Scientist: The target is a thioredoxin-like protein from Serpentinicella: MNIKIFEVVCCKGGKLENILIRALEELQIKVDFEVINDIQSILNEGILSPPTLKINNKIYISGRLPSVEQVKEAILKAKEEI

The starting antibody Fv is: VH: EVQLVESGGGLVQPGGSLRLSCAASGFTFDDYLMSWVRQAPGKGLEWVSVIDVGGNILYADSVKGRFTISRHNSKNTLYLQMNSLRAEDTAVYYCARLPGSNDVWGQGTTVTVSS VL: DIVMTQSPSFLSASVGDRVTITCRASQGVSILLAWYQQKPGKAPKLLIYAASKLQSGVPSRFSGSGSGTEFTLTISSLQPEDFATYYCQQFMLNTPPTFGQGTKLEIK

Co-folded model of the target and the binder:
């Protein structure tokens, strides 16, 4: 499972990153993820509207900050499609 | 060969509708931001709409509420539904894969709005 | 929306001249700016991306510079094929990717 999150961070820690950590803890899933917060890199991936959650090269959440439950649903859906 | 081909342009009366299509080939369509850009006769380029890889959409204020961009990834096709057309919508409409180092533009399709 | 203002709108020059075109953004766009060339009846062609990076196949006489709100396209020695209209476009996140109004470069 390859998880990427895209967000612009102005302060300490990213909001989507914290939500993802919580979702993984609640699902008891141990997986590394990549945080992409460089604006040019976000745009190079074809993303205009962070925050964005991409799992296994598929976008599950984009343009709005998700709830923990929405991220959990995305992770479980991506796991079933393996 | 990377290619974009627009179709669906034509002559239409004010208040009418047209649907533009853009067929993409030679690249992984799903991975790219896709845009519509227009150019009125003798005028500059005007960005019309963009749809990103996550399905997020922006519109120019001049077309908001009247135009709808969409993409059908399995058909490698970008669409622009144009409703409530006005004379000022008369332009060549380009489909474009933007931004970045690998821009691709179609040849354009002409929309003429005239009574 | 971010307004992109090009200067000058029209420019007359001779073959061999050094030409500069300026693009100013109404708010900061980092280096997220591209330059395009357009000839009559043709689709635009990318020259410069990321403010300063030369697109593959574009002659080295073209160069770009700037960041934030001020950007410059330079043609070091103008060639006959360079007479065209030039546009800048910004790509800031979460905003419309707007164009400048264009600069028409004509032969003197």
């Amino acid at each position: 499972m390859n998880i990427k999150i895209f967000e612009v961070v102005c302060c300490k820690g990213g909001k989507l990153e914290n939500i993802l950590i919580r979702a993984l803890e609640e699902l008891q899933i141990k997986v590394d993820f990549e945080v992409i917060n460089d604006i040019q890199s976000i745009l190079n991936e074809g993303i205009l509207s962070p925050p964005t959650l991409k799992i296994n090269n598929k976008i599950y959440i984009s343009g709005r900050l998700p709830s923990v439950e929405q991220v959990k649903e995305a992770i479980l859906k991506a796991k079933e499609e393996i | 060969e990377v290619q974009l081909v627009e179709s669906g342009g034509g002559l239409v009366q004010p208040g009418g509708s047209l649907r533009l299509s853009c067929a993409a080939s030679g690249f992984t369509f799903d991975d790219y931001l896709m845009s519509w850009v227009r150019q009125a006769p003798g005028k500059g380029l005007e960005w019309v709409s963009v749809i990103d890889v996550g399905g997020n959409i922006l519109y120019a204020d001049s077309v908001k509420g009247r135009f709808t961009i969409s993409r059908h990834n399995s058909k490698n096709t970008l669409y622009l539904q144009m409703n409530s057309l006005r004379a000022e919508d008369t332009a060549v409409y380009y489909c474009a894969r933007l931004p970045g180092s690998n821009d691709v533009w179609g040849q354009g399709t002409t929309v003429t709005v005239s009574s | 929306d971010i307004v992109m203002t090009q200067s000058p709108s029209f420019l007359s020059a001779s073959v061999g001249d050094r030409v500069t075109i300026t693009c100013r953004a109404s708010q900061g766009v980092s280096i997220l700016l591209a330059w395009y060339q357009q000839k009559p009846g043709k689709a635009p062609k990318l020259l410069i991306y990321a403010a300063s990076k030369l697109q593959s196949g574009v002659p080295s006489r073209f160069s770009g510079s700037g960041s934030g709100t001020e950007f410059t396209l330079t043609i070091s020695s103008l060639q006959p094929e360079d007479f065209a209209t030039y546009y800048c476009q910004q790509f800031m996140l979460n905003t419309p990717p707007t164009f400048g109004q264009g600069t028409k470069l004509e032969i003197k």

Colleague: All the structures and binding outcomes we discuss are computed, not measured.

Scientist: The first variant has methionine in place of H:Leu33 and tyrosine in place of H:Leu58, numbering sequentially along each chain, with H: for heavy, L: for light and no prefix for the target. Both leucines touch Leu48, and H:Leu33 also meets Gly46. How do these edits alter recognition?

Colleague: Predicted recognition improves, so this becomes the baseline. Methionine keeps both contacts. Tyrosine still lies against Leu48 and hydrogen-bonds to Ser49, while L:Asn94 loses its own bond to that serine. A ring tipped with a hydroxyl may suit these adjacent nonpolar and polar residues, though neither edit can take sole credit.

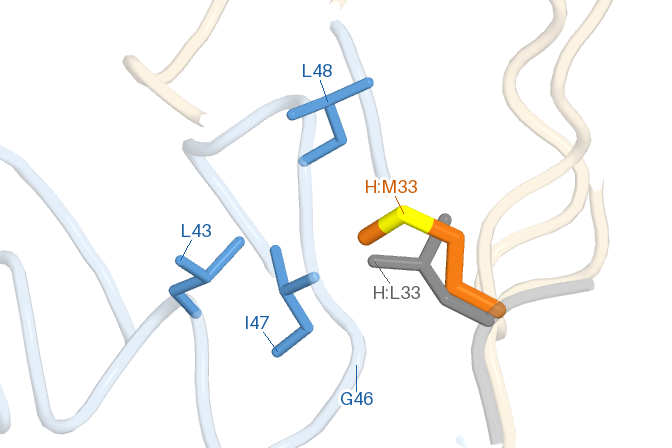
Methionine in place of H:Leu33 near Gly46 and Leu48, with the old side chain gray, the new one orange and target residues blue. Dashes in these pictures mark polar contacts in a single prediction; some don't hold up in repeat predictions, and the text doesn't count them.

Scientist: L:Leu93 nestles among Ile39, Ile42, Leu43, Leu48 and Pro50. Suppose arginine were in its place. Would this be a poorer binder?

Colleague: Yes, a far poorer one by prediction, and the baseline stands. No reliable bound arrangement emerges. A long, charged side chain probably fits badly in that hydrophobic patch.

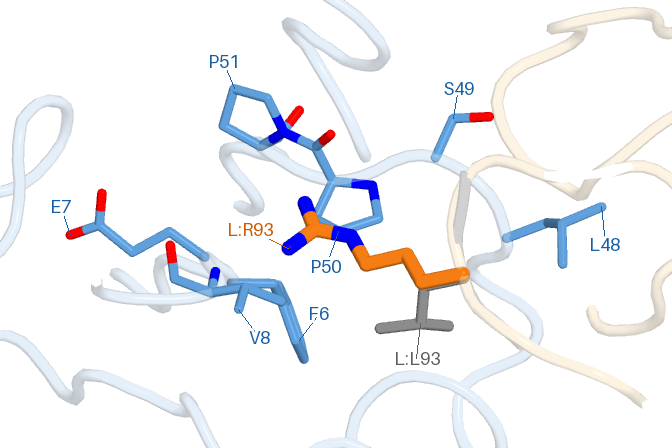
Arginine in place of L:Leu93, overlaid on the baseline pose near Val8, Leu48 and Pro50.

Scientist: H:Asp52 touches Ile47 and Leu48 and hydrogen-bonds to the backbone of Leu48 and Ser49, the two residues H:Tyr58 contacts. What's the effect of serine in place of H:Asp52 with leucine in place of H:Tyr58?

Colleague: Strongly negative in the model, so neither is kept. The antibody cannot be placed with confidence. Serine may be too short to reproduce the aspartate's bonds, and leucine lacks tyrosine's hydroxyl, but their shares cannot be separated.

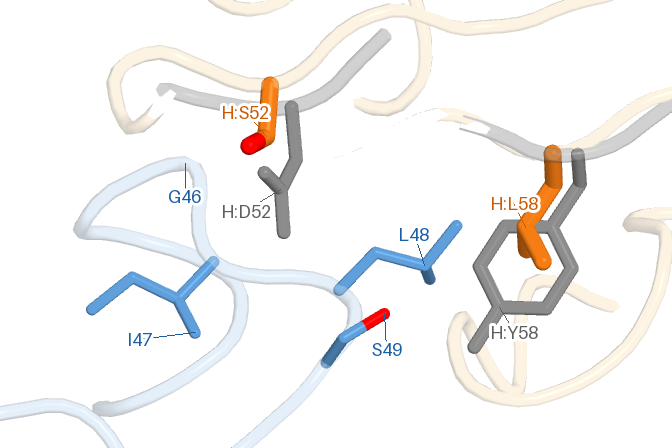
Serine in place of H:Asp52 and leucine in place of H:Tyr58, overlaid on the baseline pose beside Leu48 and Ser49.

Scientist: H:Val53 makes a backbone hydrogen bond with Gly46 and touches Gly46, Ile47 and Ile59. H:Asn56 touches Ser49 and bonds to Ser62. How does recognition change with phenylalanine in place of H:Val53 and glutamine in place of H:Asn56?

Colleague: It is predicted to worsen sharply, and both are dropped. The binding geometry is uncertain. Both side chains grow, so crowding or a misplaced amide could be responsible.

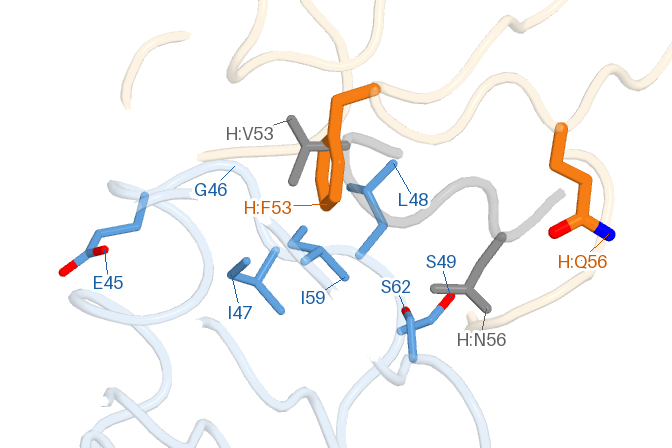
Phenylalanine in place of H:Val53 and glutamine in place of H:Asn56, near Gly46, Ile59 and Ser62.

Scientist: Suppose we had serine in place of H:Gly54, which grazes Ile59 and Ser62, and phenylalanine in place of H:Asn56, Ser62's bonding partner. Would binding suffer?

Colleague: Yes, severely, the prediction says, so the baseline stays. There is no dependable pose to inspect. Phenylalanine cannot make the amide's hydrogen bond, and replacing glycine may strain the loop; either could matter.

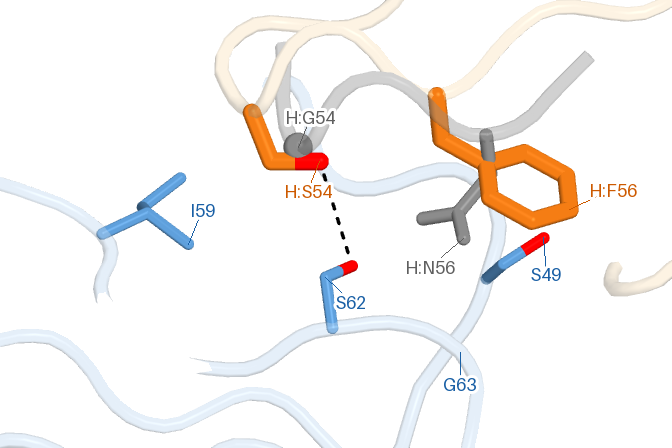
Serine in place of H:Gly54 and phenylalanine in place of H:Asn56, near Ser49, Ile59 and Ser62.

Scientist: L:Leu32 rests against the target's helix at Ile39, Gln40 and Leu43. What's the effect of phenylalanine in its place?

Colleague: Strongly negative for computed binding, so leucine remains. The ring meets the same three residues, and H:Asn56 gains packing against Ser62. The contacts don't explain the drop.

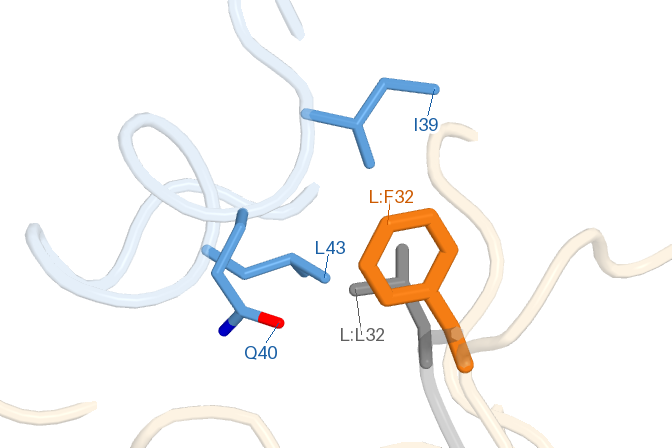
Phenylalanine in place of L:Leu32, beside Ile39, Gln40 and Leu43.

Scientist: How does alanine in place of L:Leu93, within that hydrophobic patch around Ile42 and Leu48, alter recognition?

Colleague: Modelled recognition worsens greatly, and the edit is discarded. No convincing complex forms in the prediction. Alanine is nonpolar but short, suggesting that the position needs enough bulk to fill the patch.

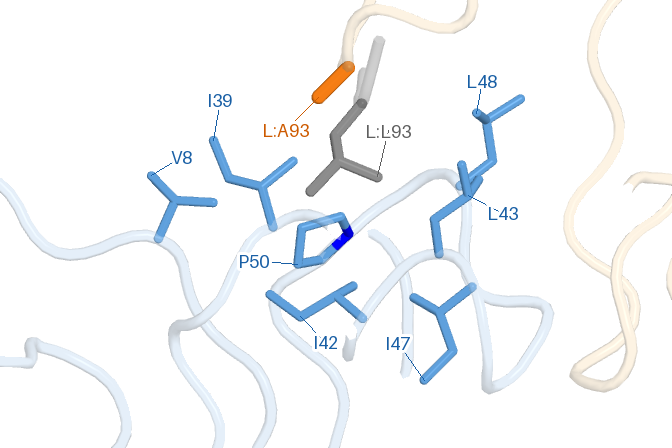
Alanine in place of L:Leu93, overlaid on the baseline pose among Ile39, Ile42, Leu43 and Leu48.

Scientist: Suppose there were proline in place of H:Asp52 and isoleucine in place of H:Val53, the pair bonding to the target backbone at Gly46, Leu48 and Ser49. Would the binder be poorer?

Colleague: Yes, it is expected to be much poorer, and neither edit carries forward. Its placement is unresolved. Proline removes the carboxylate and constrains the loop, a plausible cause, although isoleucine's extra bulk may contribute.

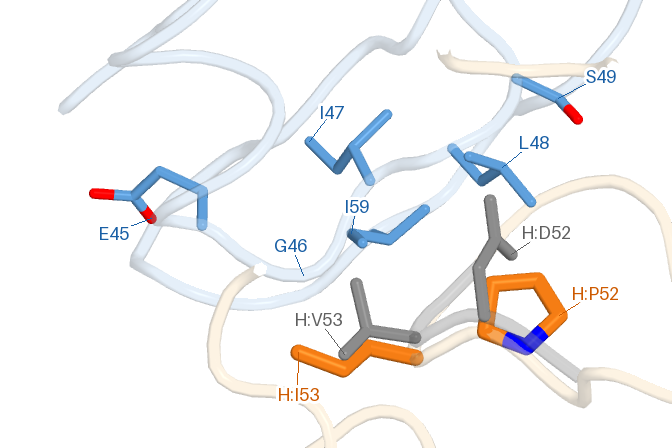
Proline in place of H:Asp52 and isoleucine in place of H:Val53, overlaid on the baseline pose near Gly46, Leu48 and Ser49.

Scientist: What's the effect of just phenylalanine in place of H:Asp52, which bonds to the Leu48 and Ser49 backbone?

Colleague: Very negative, as predicted binding goes, so aspartate stays. The model settles on no trustworthy pose. This single edit shows that the position matters by itself, probably because a compact carboxylate accepts hydrogen bonds from backbone amides as a phenyl ring cannot.

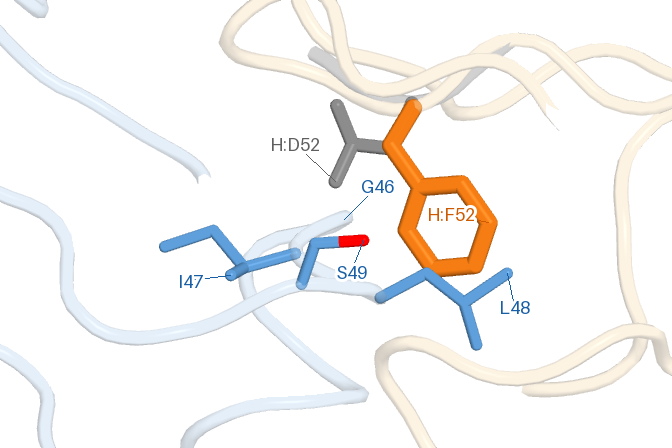
Phenylalanine in place of H:Asp52, overlaid on the baseline pose beside Ile47, Leu48 and Ser49.

Scientist: L:Asn94 now makes only a backbone-to-backbone hydrogen bond with Leu48. How does phenylalanine in its place alter recognition?

Colleague: Recognition improves in the model, giving a new baseline. The backbone bond survives, and the ring settles against Val8, Ser49 and Pro50. It likely helps by covering partly nonpolar surface that asparagine leaves unused.

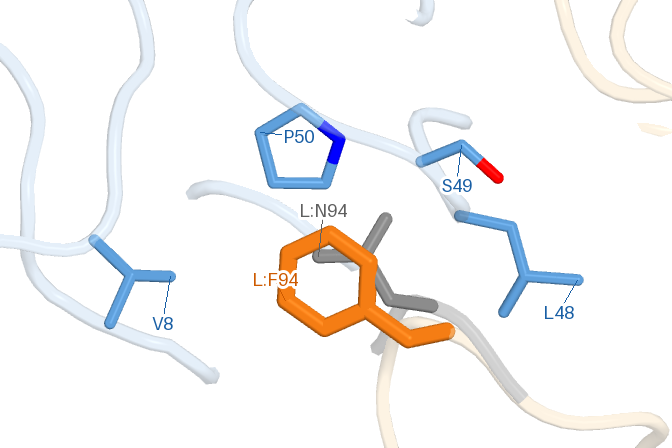
Phenylalanine in place of L:Asn94, with Val8, Leu48, Ser49 and Pro50.

Scientist: H:Val50 only brushes Leu48. Suppose isoleucine were in its place. Would that make a poorer binder?

Colleague: Yes, a poorer one by prediction, so valine is retained. Isoleucine makes fuller contact with Leu48, but H:Met33 loses Leu48 and L:Phe91 loses Leu43. The added bulk may displace its neighbours.

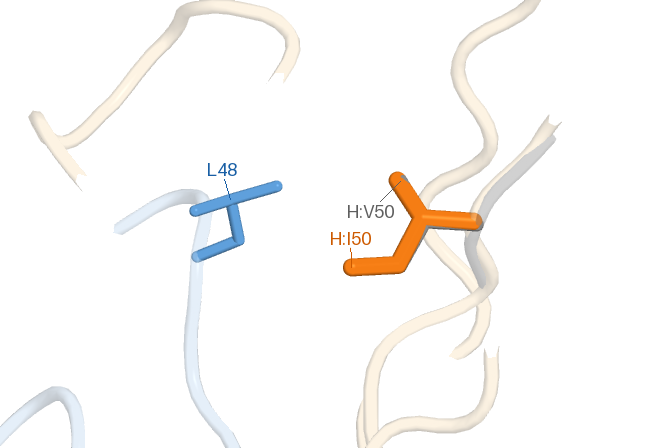
Isoleucine in place of H:Val50, next to Leu48.

Scientist: What's the effect of serine in place of L:Leu93, which still contacts Ile39, Ile42, Leu43, Leu48 and Pro50?

Colleague: The computed effect is heavily negative, and the baseline holds. No clear binding mode appears. Serine is small and polar; together with arginine and alanine, it suggests that this patch needs both size and hydrophobicity.

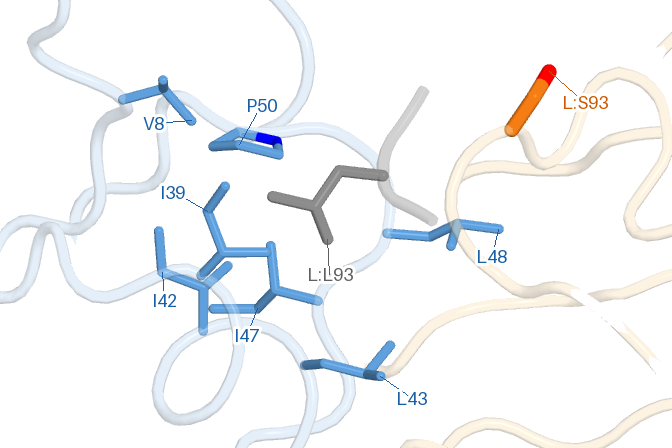
Serine in place of L:Leu93, overlaid on the baseline pose among Ile39, Ile42, Leu48 and Pro50.

Scientist: L:Ile31 scarcely reaches Gln40. How does threonine in its place alter recognition?

Colleague: Predicted recognition improves, and threonine joins the baseline. It too only skims Gln40. Elsewhere, H:Val50 gains packing against Leu48, while H:Asp52 loses its packing there and H:Val53 loses Ile47. A smaller, polar residue may suit the interface's edge, but the contacts offer no clear explanation.

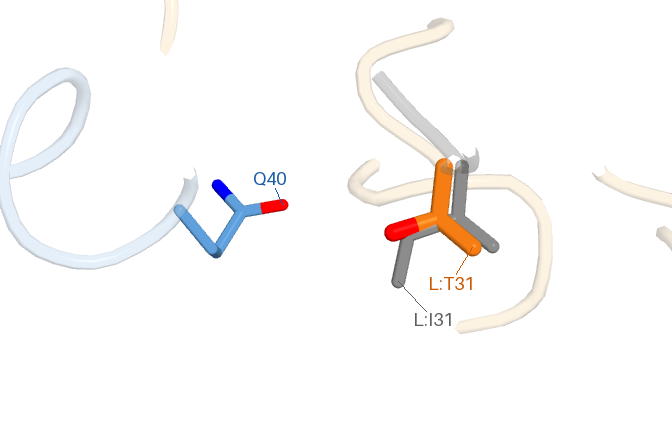
Threonine in place of L:Ile31, near Gln40.

Scientist: Suppose we had leucine in place of L:Phe91, which leans on Leu43. Would binding be weaker?

Colleague: Yes, weaker in the model, so phenylalanine stays. Leucine hardly reaches Leu43, and H:Pro99 loses its contact with that residue, although H:Asp52 and H:Val53 regain their packing on Leu48 and Ile47, respectively. The larger ring probably fills the space beside the helix better.

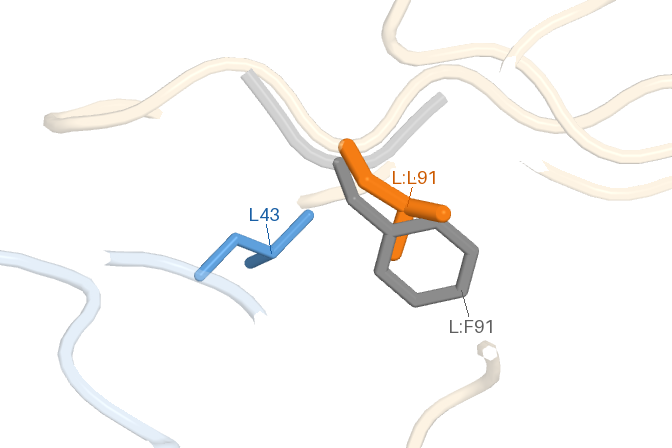
Leucine in place of L:Phe91, beside Leu43.

Scientist: H:Asn102 has no consistent target contact. What's the effect of glycine in its place, combined with leucine in place of L:Phe91 beside Leu43?

Colleague: Negative for predicted binding, and neither is adopted. Glycine makes no steady contact either. Here leucine does sit against Leu43, and H:Asp52 regains packing against Leu48. Merely reaching Leu43 may not replace the ring, though the glycine edit clouds that inference.

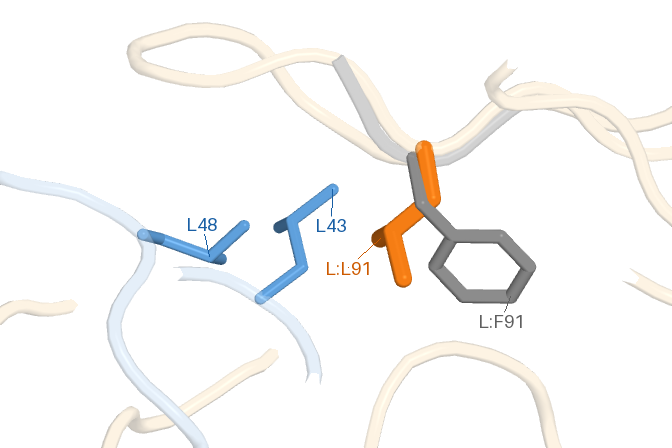
Leucine in place of L:Phe91, with Leu43 and Leu48.

Scientist: H:Tyr58 lies against Leu48 and hydrogen-bonds to Ser49. How does valine in its place alter recognition?

Colleague: Computed recognition worsens greatly, so tyrosine remains. Valine only grazes Leu48 and lacks the Ser49 bond. H:Asp52 gains packing against Leu48, but L:Phe94 loses Val8 and its backbone bond to Leu48, and H:Pro99 loses Leu43. Tyrosine seems to support the light chain's contacts as well as making its own.

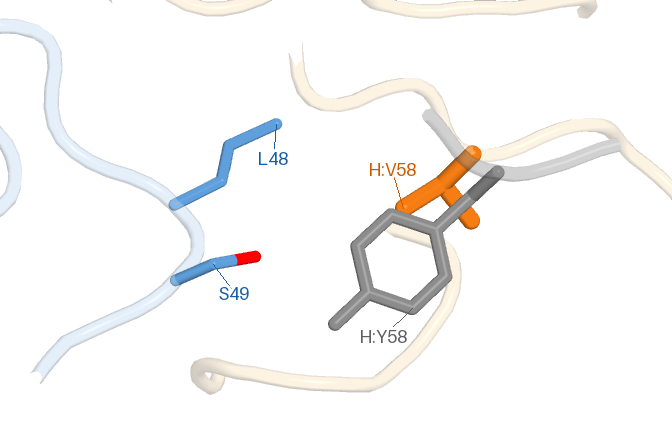
Valine in place of H:Tyr58, near Leu48 and Ser49.

Scientist: Suppose there were methionine in place of L:Leu32, against Ile39, Gln40 and Leu43. Would this be a poorer binder?

Colleague: Yes, it is predicted to be poorer, and the edit is left out. Methionine keeps those contacts. H:Val50 loses Leu48 and H:Pro99 loses Leu43, while H:Asp52 and H:Val53 gain packing against Leu48 and Ile47, respectively. Given the phenylalanine result, leucine's particular shape may matter here.

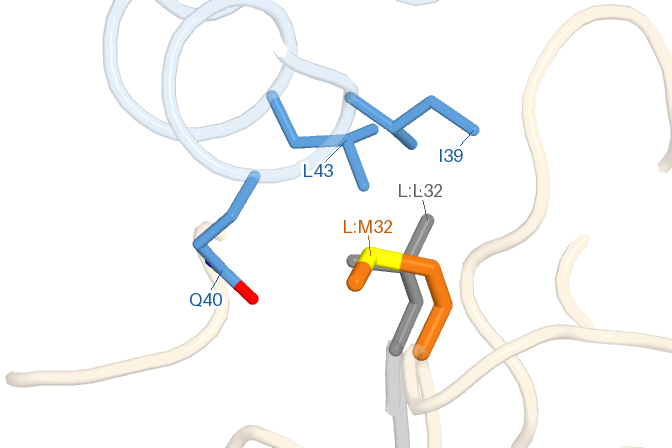
Methionine in place of L:Leu32, beside Ile39, Gln40 and Leu43.

Scientist: H:Val53 touches Gly46 and Ile59 and shares a backbone bond with Gly46. What's the effect of tyrosine in its place?

Colleague: Strongly negative in the prediction, so valine stays. The model cannot dock this variant reliably. As with the variant carrying phenylalanine here, a ring may be too large to let the two backbones meet.

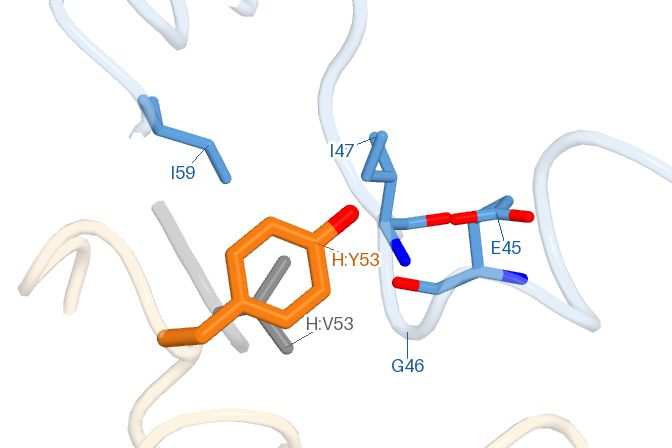
Tyrosine in place of H:Val53, overlaid on the baseline pose near Gly46, Ile47 and Ile59.

Scientist: Which design comes out best overall?

Colleague: The one with methionine in place of H:Leu33, tyrosine in place of H:Leu58, threonine in place of L:Ile31 and phenylalanine in place of L:Asn94. It is predicted to bind far better than the starting design, with a confidently modelled interface. Its sequence is: VH: EVQLVESGGGLVQPGGSLRLSCAASGFTFDDYMMSWVRQAPGKGLEWVSVIDVGGNIYYADSVKGRFTISRHNSKNTLYLQMNSLRAEDTAVYYCARLPGSNDVWGQGTTVTVSS VL: DIVMTQSPSFLSASVGDRVTITCRASQGVSTLLAWYQQKPGKAPKLLIYAASKLQSGVPSRFSGSGSGTEFTLTISSLQPEDFATYYCQQFMLFTPPTFGQGTKLEIK

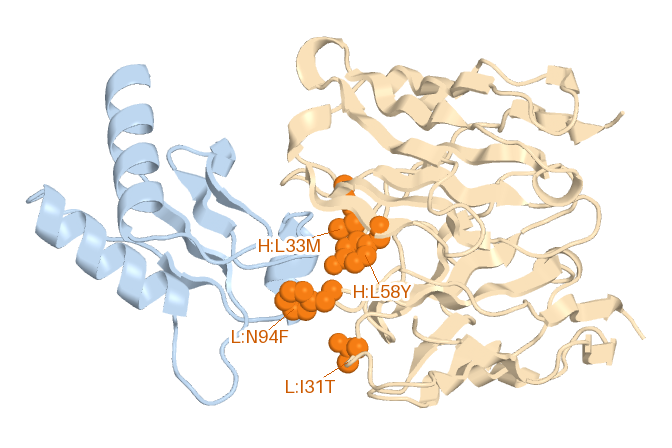
The whole final complex, with the target pale blue, the binder pale orange and side chains that differ from the start as orange spheres.

Scientist: So what does this target want from a binder?

Colleague: The predictions favor hydrogen bonds along the target loop from Gly46 to Ser49, surrounded by closely fitted nonpolar side chains. That means aspartate at H:52 for the loop's backbone, compact valine at H:53 against Gly46, and tyrosine at H:58 for Leu48 and Ser49. H:Met33 and H:Val50 flank Leu48, and H:Asn56 bonds to Ser62, though H:33 and H:56 are never edited alone.

On the light chain, they favor leucine at L:93 in the hydrophobic patch, leucine at L:32 and phenylalanine at L:91 against the helix, phenylalanine at L:94 over Val8 and Pro50, and threonine at the edge at L:31.

They disfavor small or charged residues at L:93, losing the H:52 carboxylate, rings at H:53 or L:32, extra bulk at H:50, and smaller aliphatic residues at H:58 or L:91. Keeping or adding a contact does not by itself improve predicted binding, so judge each edit by what happens to its neighbours too.